# Mutations in a minibinder directed at an actinomycete NUDIX hydrolase

A helical phenylalanine, set among charged side chains, marked the binding site on the target, a NUDIX hydrolase from Actinomycetes.

Target sequence: MRIVRAAAAVVVGADGRLLLIRRGTDPQRGRWSVPGGRVEPGETVAEAAVREAFEETGARVRAERELGVVRVPGGPGVVYEVHDVAAAYLGGTLRPGDDADEVRWVAPQELSALPTTDGLLEHLARFGIPVR

Starting 88-residue minibinder: LEEQHKKLHKLSDDLYEEPEKIPKKPPKKEREYKENLFKIIVVIHGLLGQTEKFDKEDGELLRKHVKEAKKVQPSKVADKVEEFLEEQ

Predicted complex (target, then binder):
Amino acid sequence: MRIVRAAAAVVVGADGRLLLIRRGTDPQRGRWSVPGGRVEPGETVAEAAVREAFEETGARVRAERELGVVRVPGGPGVVYEVHDVAAAYLGGTLRPGDDADEVRWVAPQELSALPTTDGLLEHLARFGIPVR
Amino acid sequence: LEEQHKKLHKLSDDLYEEPEKIPKKPPKKEREYKENLFKIIVVIHGLLGQTEKFDKEDGELLRKHVKEAKKVQPSKVADKVEEFLEEQ
């Protein structure tokens, strides 16, 4: 079994909305999630979260703290270890990156109406992030 | 502290303009350069979250990342970070 480290940026705006992307690639293409991707060699989790937020959404963020780890199946013999990082939005013009179809600020009350990636709302709630 | 934060915000803006120009899957050298820029960005953003003046360790970390970025290629934005450090 192979473990792949990934980082995700959990960006909460001043009004309590979450910055989400709609996935443009498999797995779970078309579902909404937080921006994120693989941690590259020589990169810290915080650095990966800041880079991926910018690359996937255009958001400029400050990494504040790690919220926790989520393990997600990545295919036969592969598990993604996703480190969720709480991050503050500092600015930047929002636009979808190459691997995302859409970027949106989503209110907690709207989350249940979106097709989100498996387990997203449950683990964000576990980390203390308002999801309703 | 307000003047320092103004300069740090300006540096952050300048630092972000560089990765915008680099292709998503760049050659190894450009990837290393981009990685070093984000290391600088992370430190700069951490400093913006502080209420006290940055210390000697912050400066040393920034100098290290600036040096690593400039080993890869000439960098006007890394020069700007270096100039900021010399003003402190």
């Amino acid at each position: 079994m192979r473990i792949v480290r990934a980082a995700a940026a959990v960006v909460v705006g001043a009004d309590g909305r979450l910055l989400l992307i709609r996935r443009g690639t498999d797995p779970q293409r078309g579902r909404w999630s937080v921006p994120g991707g693989r941690v590259e060699p020589g990169e810290t989790v915080a650095e990966a979260a800041v880079r991926e937020a910018f690359e996937e959404t255009g958001a400029r963020v400050r990494a504040e703290r790690e919220l926790g780890v989520v393990r997600v199946p990545g295919g036969p013999g592969v598990v993604y270890e996703v480190h969720d990082v709480a991050a503050a939005y500092l600015g930047g013009t929002l636009r979808p990156g190459d691997d995302a179809d859409e970027v949106r600020w989503v209110a907690p009350q709207e989350l249940s109406a979106l097709p989100t990636t498996d387990g997203l709302l449950e683990h964000l709630a576990r980390f203390g992030i308002p999801v309703r | 502290l307000e003047e320092q934060h103004k300069k740090l915000h300006k540096l952050s803006d300048d630092l972000y303009e560089e990765p915008e120009k680099i292709p998503k899957k760049p050659p190894k050298k450009e990837r290393e350069y981009k990685e070093n820029l984000f290391k600088i960005i992370v430190v700069i953003h951490g400093l913006l979250g502080q209420t006290e003046k940055f210390d000697k360790e912050d400066g040393e970390l920034l100098r290290k990342h600036v040096k690593e970025a400039k080993k890869v290629q000439p960098s006007k934005v890394a020069d700007k970070v270096e100039e900021f450090l010399e003003e402190q």

Structures and changes in binding were predicted computationally, and none was confirmed by measurement. Each variant was made from and compared with the parent, the best design at that point. All mutations were in the binder.

(1) H45N replaced a helix 2 histidine that hydrogen-bonded to the backbone of target Val61 and lay against target Arg62 and Leu90. Following this mutation, predicted binding was enhanced, and the variant became the parent. Asn45 made the same contacts, which left the gain unexplained.

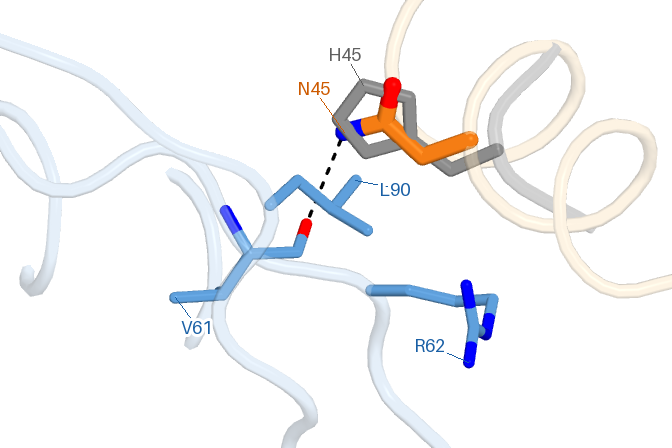
H45N is shown with target Val61, Arg62 and Leu90, the old side chain in gray, the new in orange and target residues in blue. Each close-up shows one of several predicted models, with close polar atoms joined by dashes; only those that persist from model to model count as bonds in the text.

(2) G49L added a side chain where a helix 2 glycine had grazed target Arg62. With this modification, predicted affinity fell sharply. No reliable bound arrangement emerged, perhaps because a branched, nonpolar group suited this charged edge poorly.

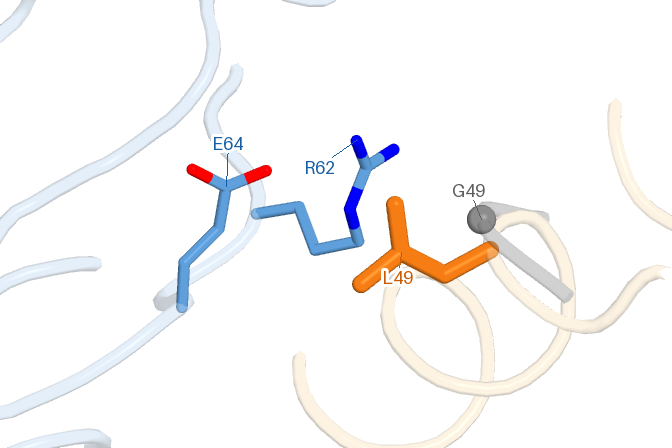
G49L is overlaid on the parent's pose beside target Arg62 and Glu64.

(3) L48E put an acid in place of a helix 2 leucine that scarcely reached target Arg62. What it produced was essentially unaltered binding in the model. Glu48 was equally peripheral and formed no salt bridge.

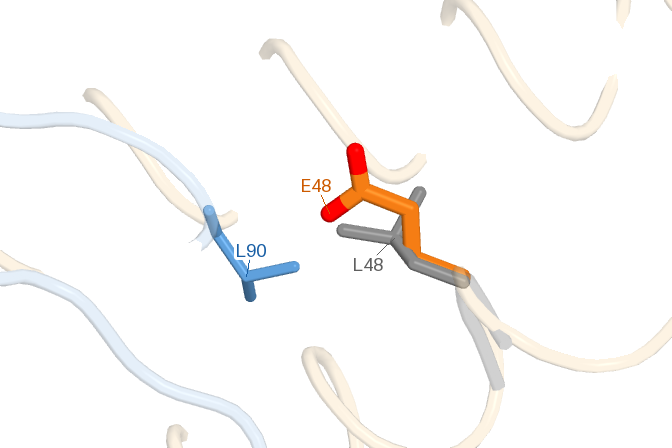
L48E is shown with target Leu90.

(4) K39D reversed the charge of a helix 2 lysine that lay along target Glu47, formed a salt bridge with it and hydrogen-bonded to the backbone of target Gly42. Following the reversal, predicted binding was greatly reduced. The complex could not be modelled with confidence; a short acid would probably miss the backbone and repel the glutamate.

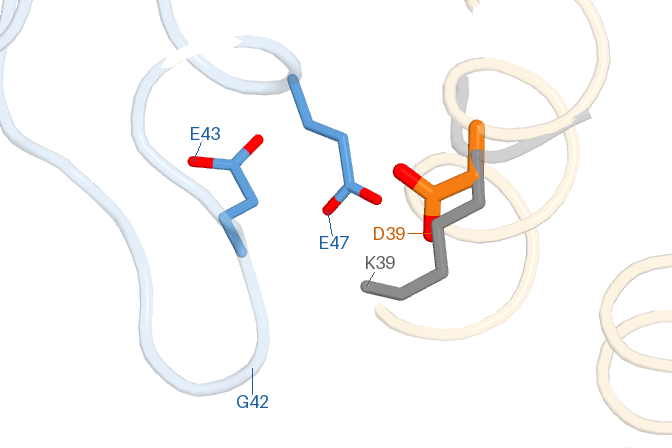
K39D is overlaid on the parent's pose beside target Gly42, Glu43 and Glu47.

(5) K34Y removed a helix 2 lysine that formed a salt bridge with target Glu55. Through this change, computed affinity fell steeply. The binder found no dependable placement, possibly more because of the ring's bulk than the lost charge.

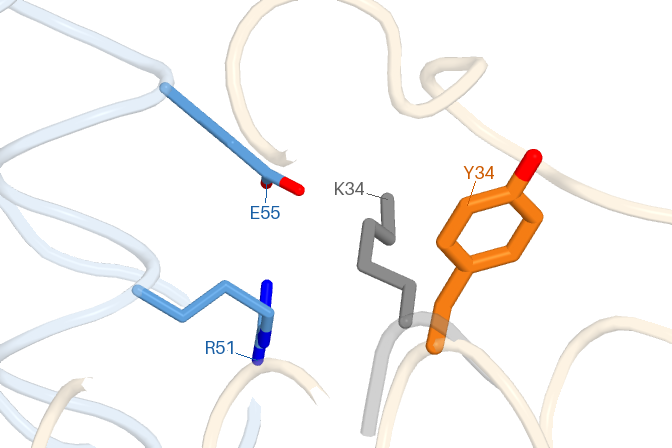
K34Y is overlaid on the parent's pose beside target Arg51 and Glu55.

(6) P19I replaced a helix 1 proline in marginal contact with target Phe54. It produced tighter predicted binding and was carried forward. Ile19 also only brushed the ring. Elsewhere, binder Lys24 gained a salt bridge to target Asp98, binder Glu35 no longer sat near the like-charged target Glu40, and binder Phe38 lost contact with target Val50. Removing proline may have steadied the helix.

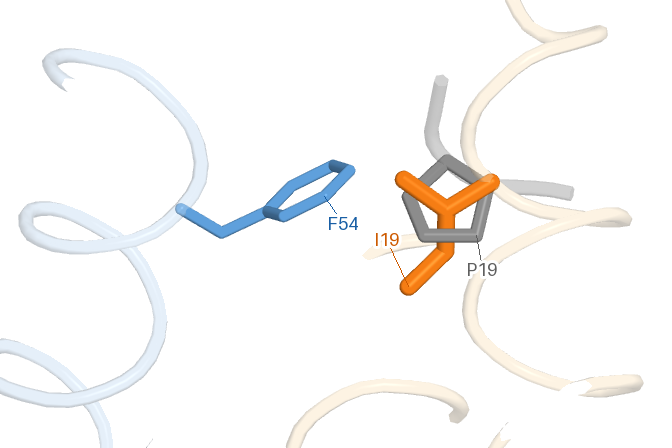
P19I is shown with target Phe54.

(7) F38Q exchanged a helix 2 phenylalanine resting on target Arg51 and Phe54 for a polar amide. Following the exchange, predicted binding was much reduced. Gln38 kept only the arginine contact, binder Lys34 lost its bridge to target Glu55, and binder Glu35 again approached target Glu40. Packing between the two aromatic rings probably anchored this helix.

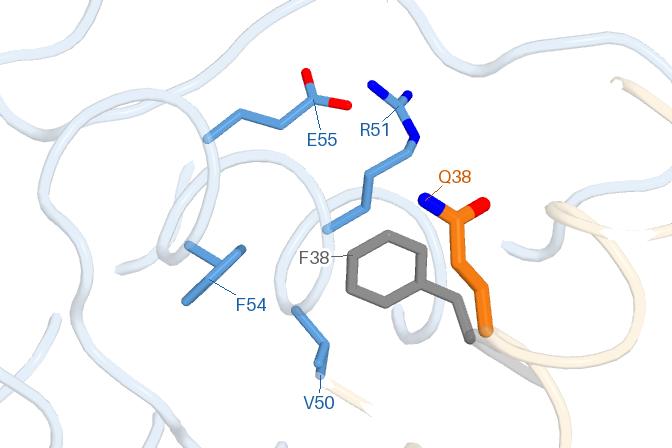
F38Q is shown with target Val50, Arg51, Phe54 and Glu55.

(8) P27T/E35L/N45E altered loop residue Pro27 and helix 2 residue Glu35, neither in steady contact with the target, along with Asn45, which met target Val61, Arg62 and Leu90. With these mutations, predicted affinity rose, and all three were retained. Thr27 made no steady contact, whereas Leu35 settled against target Glu40 and Arg51. Glu45 kept the packing but traded the hydrogen bond to target Val61 for a backbone hydrogen bond and a salt bridge to target Arg62. Binder Arg31 paired with target Glu40, and binder Phe38 regained target Val50. Removing an acid near target Glu40 plausibly helped, but no single mutation could be credited.

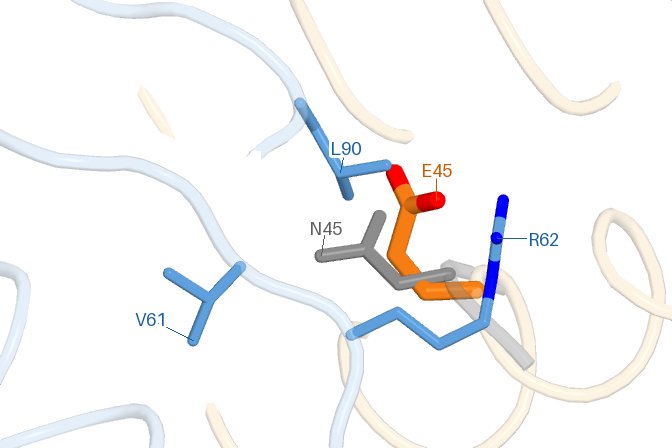
N45E is shown with target Val61, Arg62 and Leu90.

(9) G46K replaced a helix 2 glycine that had no lasting target contact. What resulted was about the same predicted binding. Lys46 also stayed clear of the target, which likely explained the tolerance.

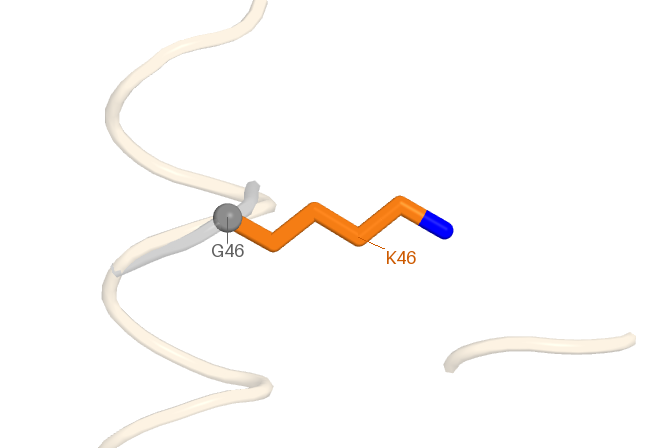
G46K is shown with no target residue close enough to draw.

(10) Y16V shortened a helix 1 tyrosine lying against target Phe54 and Arg60. Following this mutation, computed binding was reduced. Val16 still touched both, and binder Ser12 gained a hydrogen bond to target Arg60, so the contacts alone did not explain the loss. Valine may have covered the patch less fully or suited the helix less well.

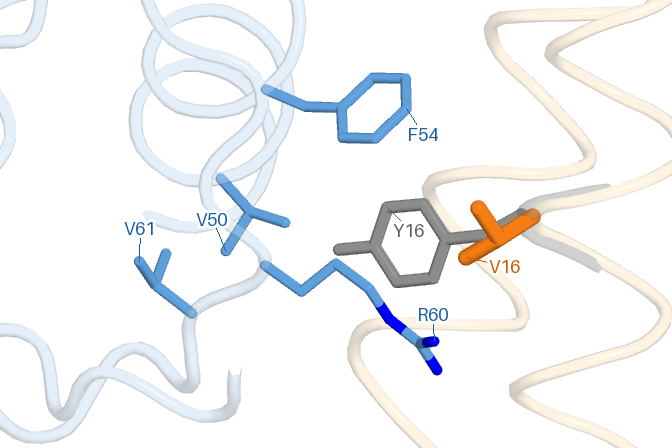
Y16V is shown with target Val50, Phe54, Arg60 and Val61.

(11) K34N put a small amide in place of the lysine paired with target Glu55. Through this change, predicted affinity held steady. Asn34 hardly reached the glutamate, suggesting that the salt bridge was dispensable in this parent and that tyrosine had earlier suffered from its size or shape.

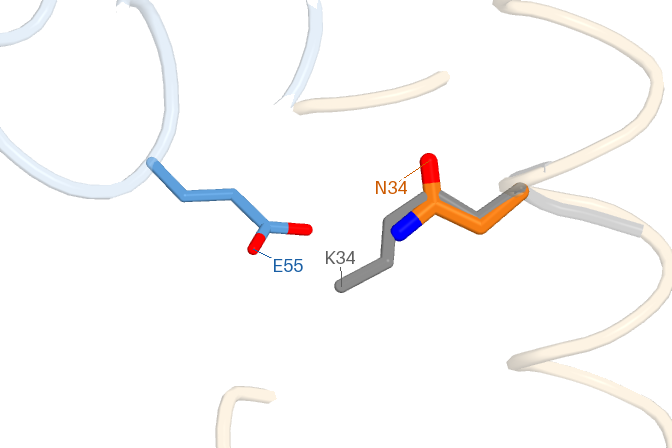
K34N is shown with target Glu55.

(12) E45D shortened the glutamate that bonded with target Arg62 and leaned on target Leu90. It produced essentially unaltered predicted binding. Asp45 lost the salt bridge and hydrogen bond but still lay against both residues, so packing may have mattered more here than the polar bonds.

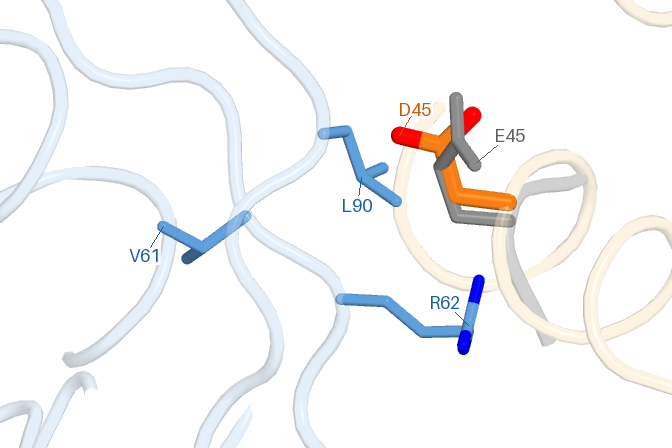
E45D is shown with target Val61, Arg62 and Leu90.

(13) I19Y enlarged the helix 1 isoleucine, which by now rested on target Phe54. Following the enlargement, predicted binding was severely reduced. Tyr19 kept that contact and hydrogen-bonded to target Glu55, but binder Arg31 and Lys34 lost their salt bridges, and binder Leu35 shifted from target Glu40 to Gly42. The large ring may have pushed helix 2 out of position.

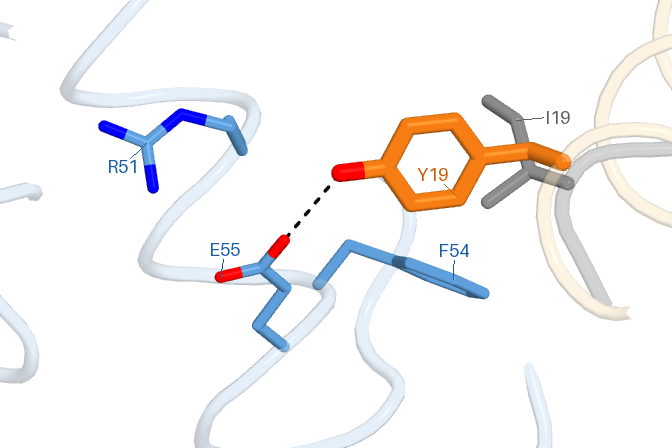
I19Y is shown with target Arg51, Phe54 and Glu55.

(14) L35K introduced a positive charge where leucine had lain against target Glu40 and Arg51. With this modification, modelled affinity stayed level. Lys35 instead touched target Glu43 and hydrogen-bonded to the backbone of target Pro41, while binder Arg31 lost its bridge to target Glu40. The gains and losses may have cancelled.

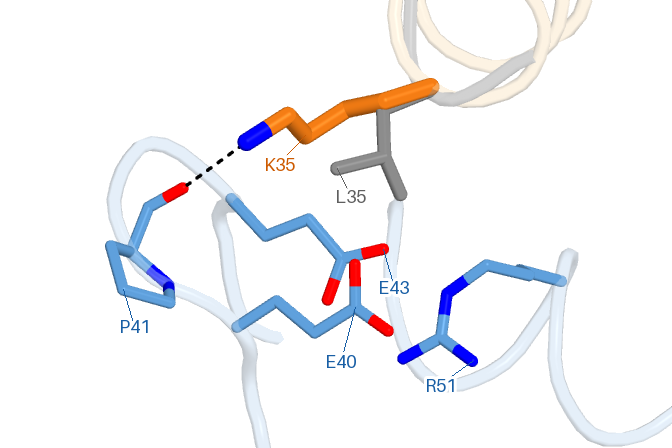
L35K is shown with target Glu40, Pro41, Glu43 and Arg51.

(15) K24A/L48R/K56E changed a loop lysine paired with target Asp98, the leucine skirting target Arg62, and a helix 3 lysine away from the interface. What the combination produced was little change in predicted binding. Ala24 lost the salt bridge, Arg48 brought a like charge near target Arg62, and Glu56 made no steady contact. These outlying positions appeared tolerant, although their effects were not separated.

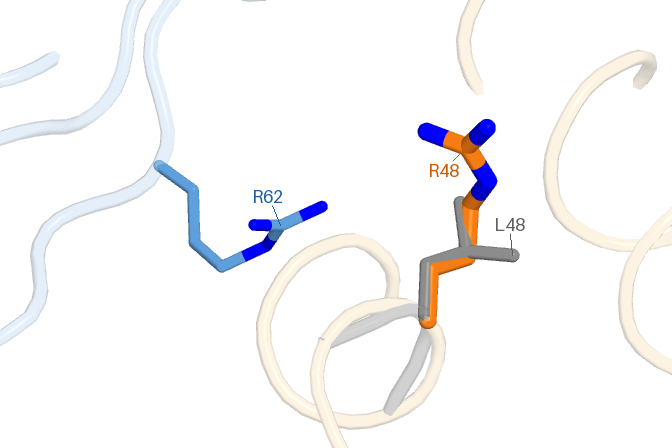
L48R is shown with target Arg62.

(16) F38Y added a hydroxyl to the ring seated on target Val50, Arg51 and Phe54. Following the addition, predicted binding was about the same. Tyr38 lost the valine contact, and binder Leu35 parted from target Arg51. The ring still met target Arg51 and Phe54, supporting the inference that aromatic packing was what glutamine had lacked.

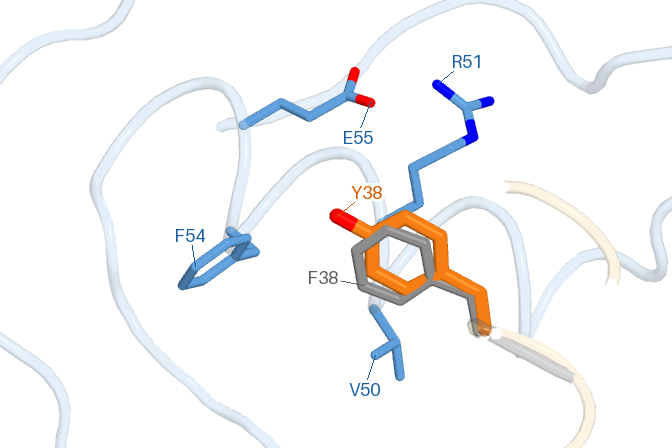
F38Y is shown with target Val50, Arg51, Phe54 and Glu55.

(17) E45N/G49E/E68K replaced the glutamate bridged to target Arg62, the glycine grazing that arginine, and a helix 3 glutamate without steady target contact. Through these changes, expected affinity held steady. Asn45 bonded to the backbone of target Val61 and touched target Arg62 but no longer Leu90, while Lys68 remained uninvolved. Glu49 lay against target Arg62 and took over the salt bridge, possibly in compensation. Position 49 could therefore accept an acidic side chain, at least in this combination.

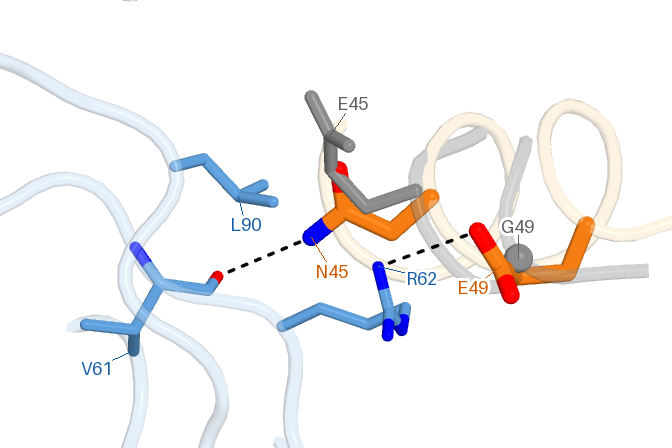
E45N and G49E are shown with target Val61, Arg62 and Leu90.

(18) D13W substituted tryptophan for a helix 1 aspartate that formed a salt bridge with target Arg60. It produced no clear change in predicted binding. Trp13 only skimmed the arginine, suggesting that the bridge had contributed little.

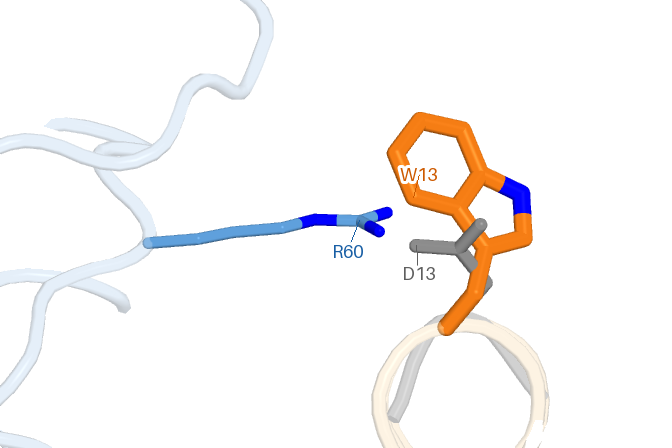
D13W is shown with target Arg60.

The best design was variant 8, which differed from the start by P19I/P27T/E35L/H45E. It was predicted to bind far better than the starting minibinder, and its interface was modelled with confidence.

Final sequence: LEEQHKKLHKLSDDLYEEIEKIPKKPTKKEREYKLNLFKIIVVIEGLLGQTEKFDKEDGELLRKHVKEAKKVQPSKVADKVEEFLEEQ

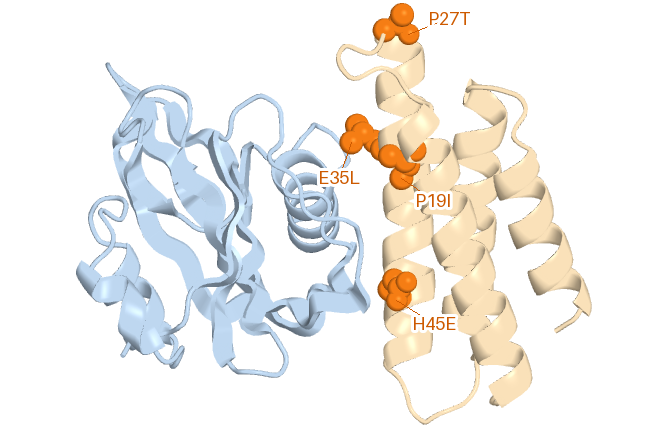
The final complex is shown with the target in pale blue, the binder in pale orange and side chains that differ from the start as orange spheres.

Overall, the predictions favored a binder that surrounded target Phe54 with an aromatic ring at position 38 (phenylalanine or tyrosine), tyrosine rather than valine at 16, and isoleucine at 19. They also favored lysine at binder position 39, facing target Glu47, while the neighboring binder Val42 lay against target Glu47 and Val50 but was never varied. Binder position 45 accepted glutamate, aspartate or asparagine against target Arg62, and position 35 accepted leucine or lysine beside the target's acidic loop. The salt bridges from binder positions 13, 24, 31, 34 and 45 each appeared dispensable. The changes predicted to weaken binding most, and so to be avoided, were aspartate at 39, glutamine at 38, tyrosine at 19 or 34, and leucine at 49.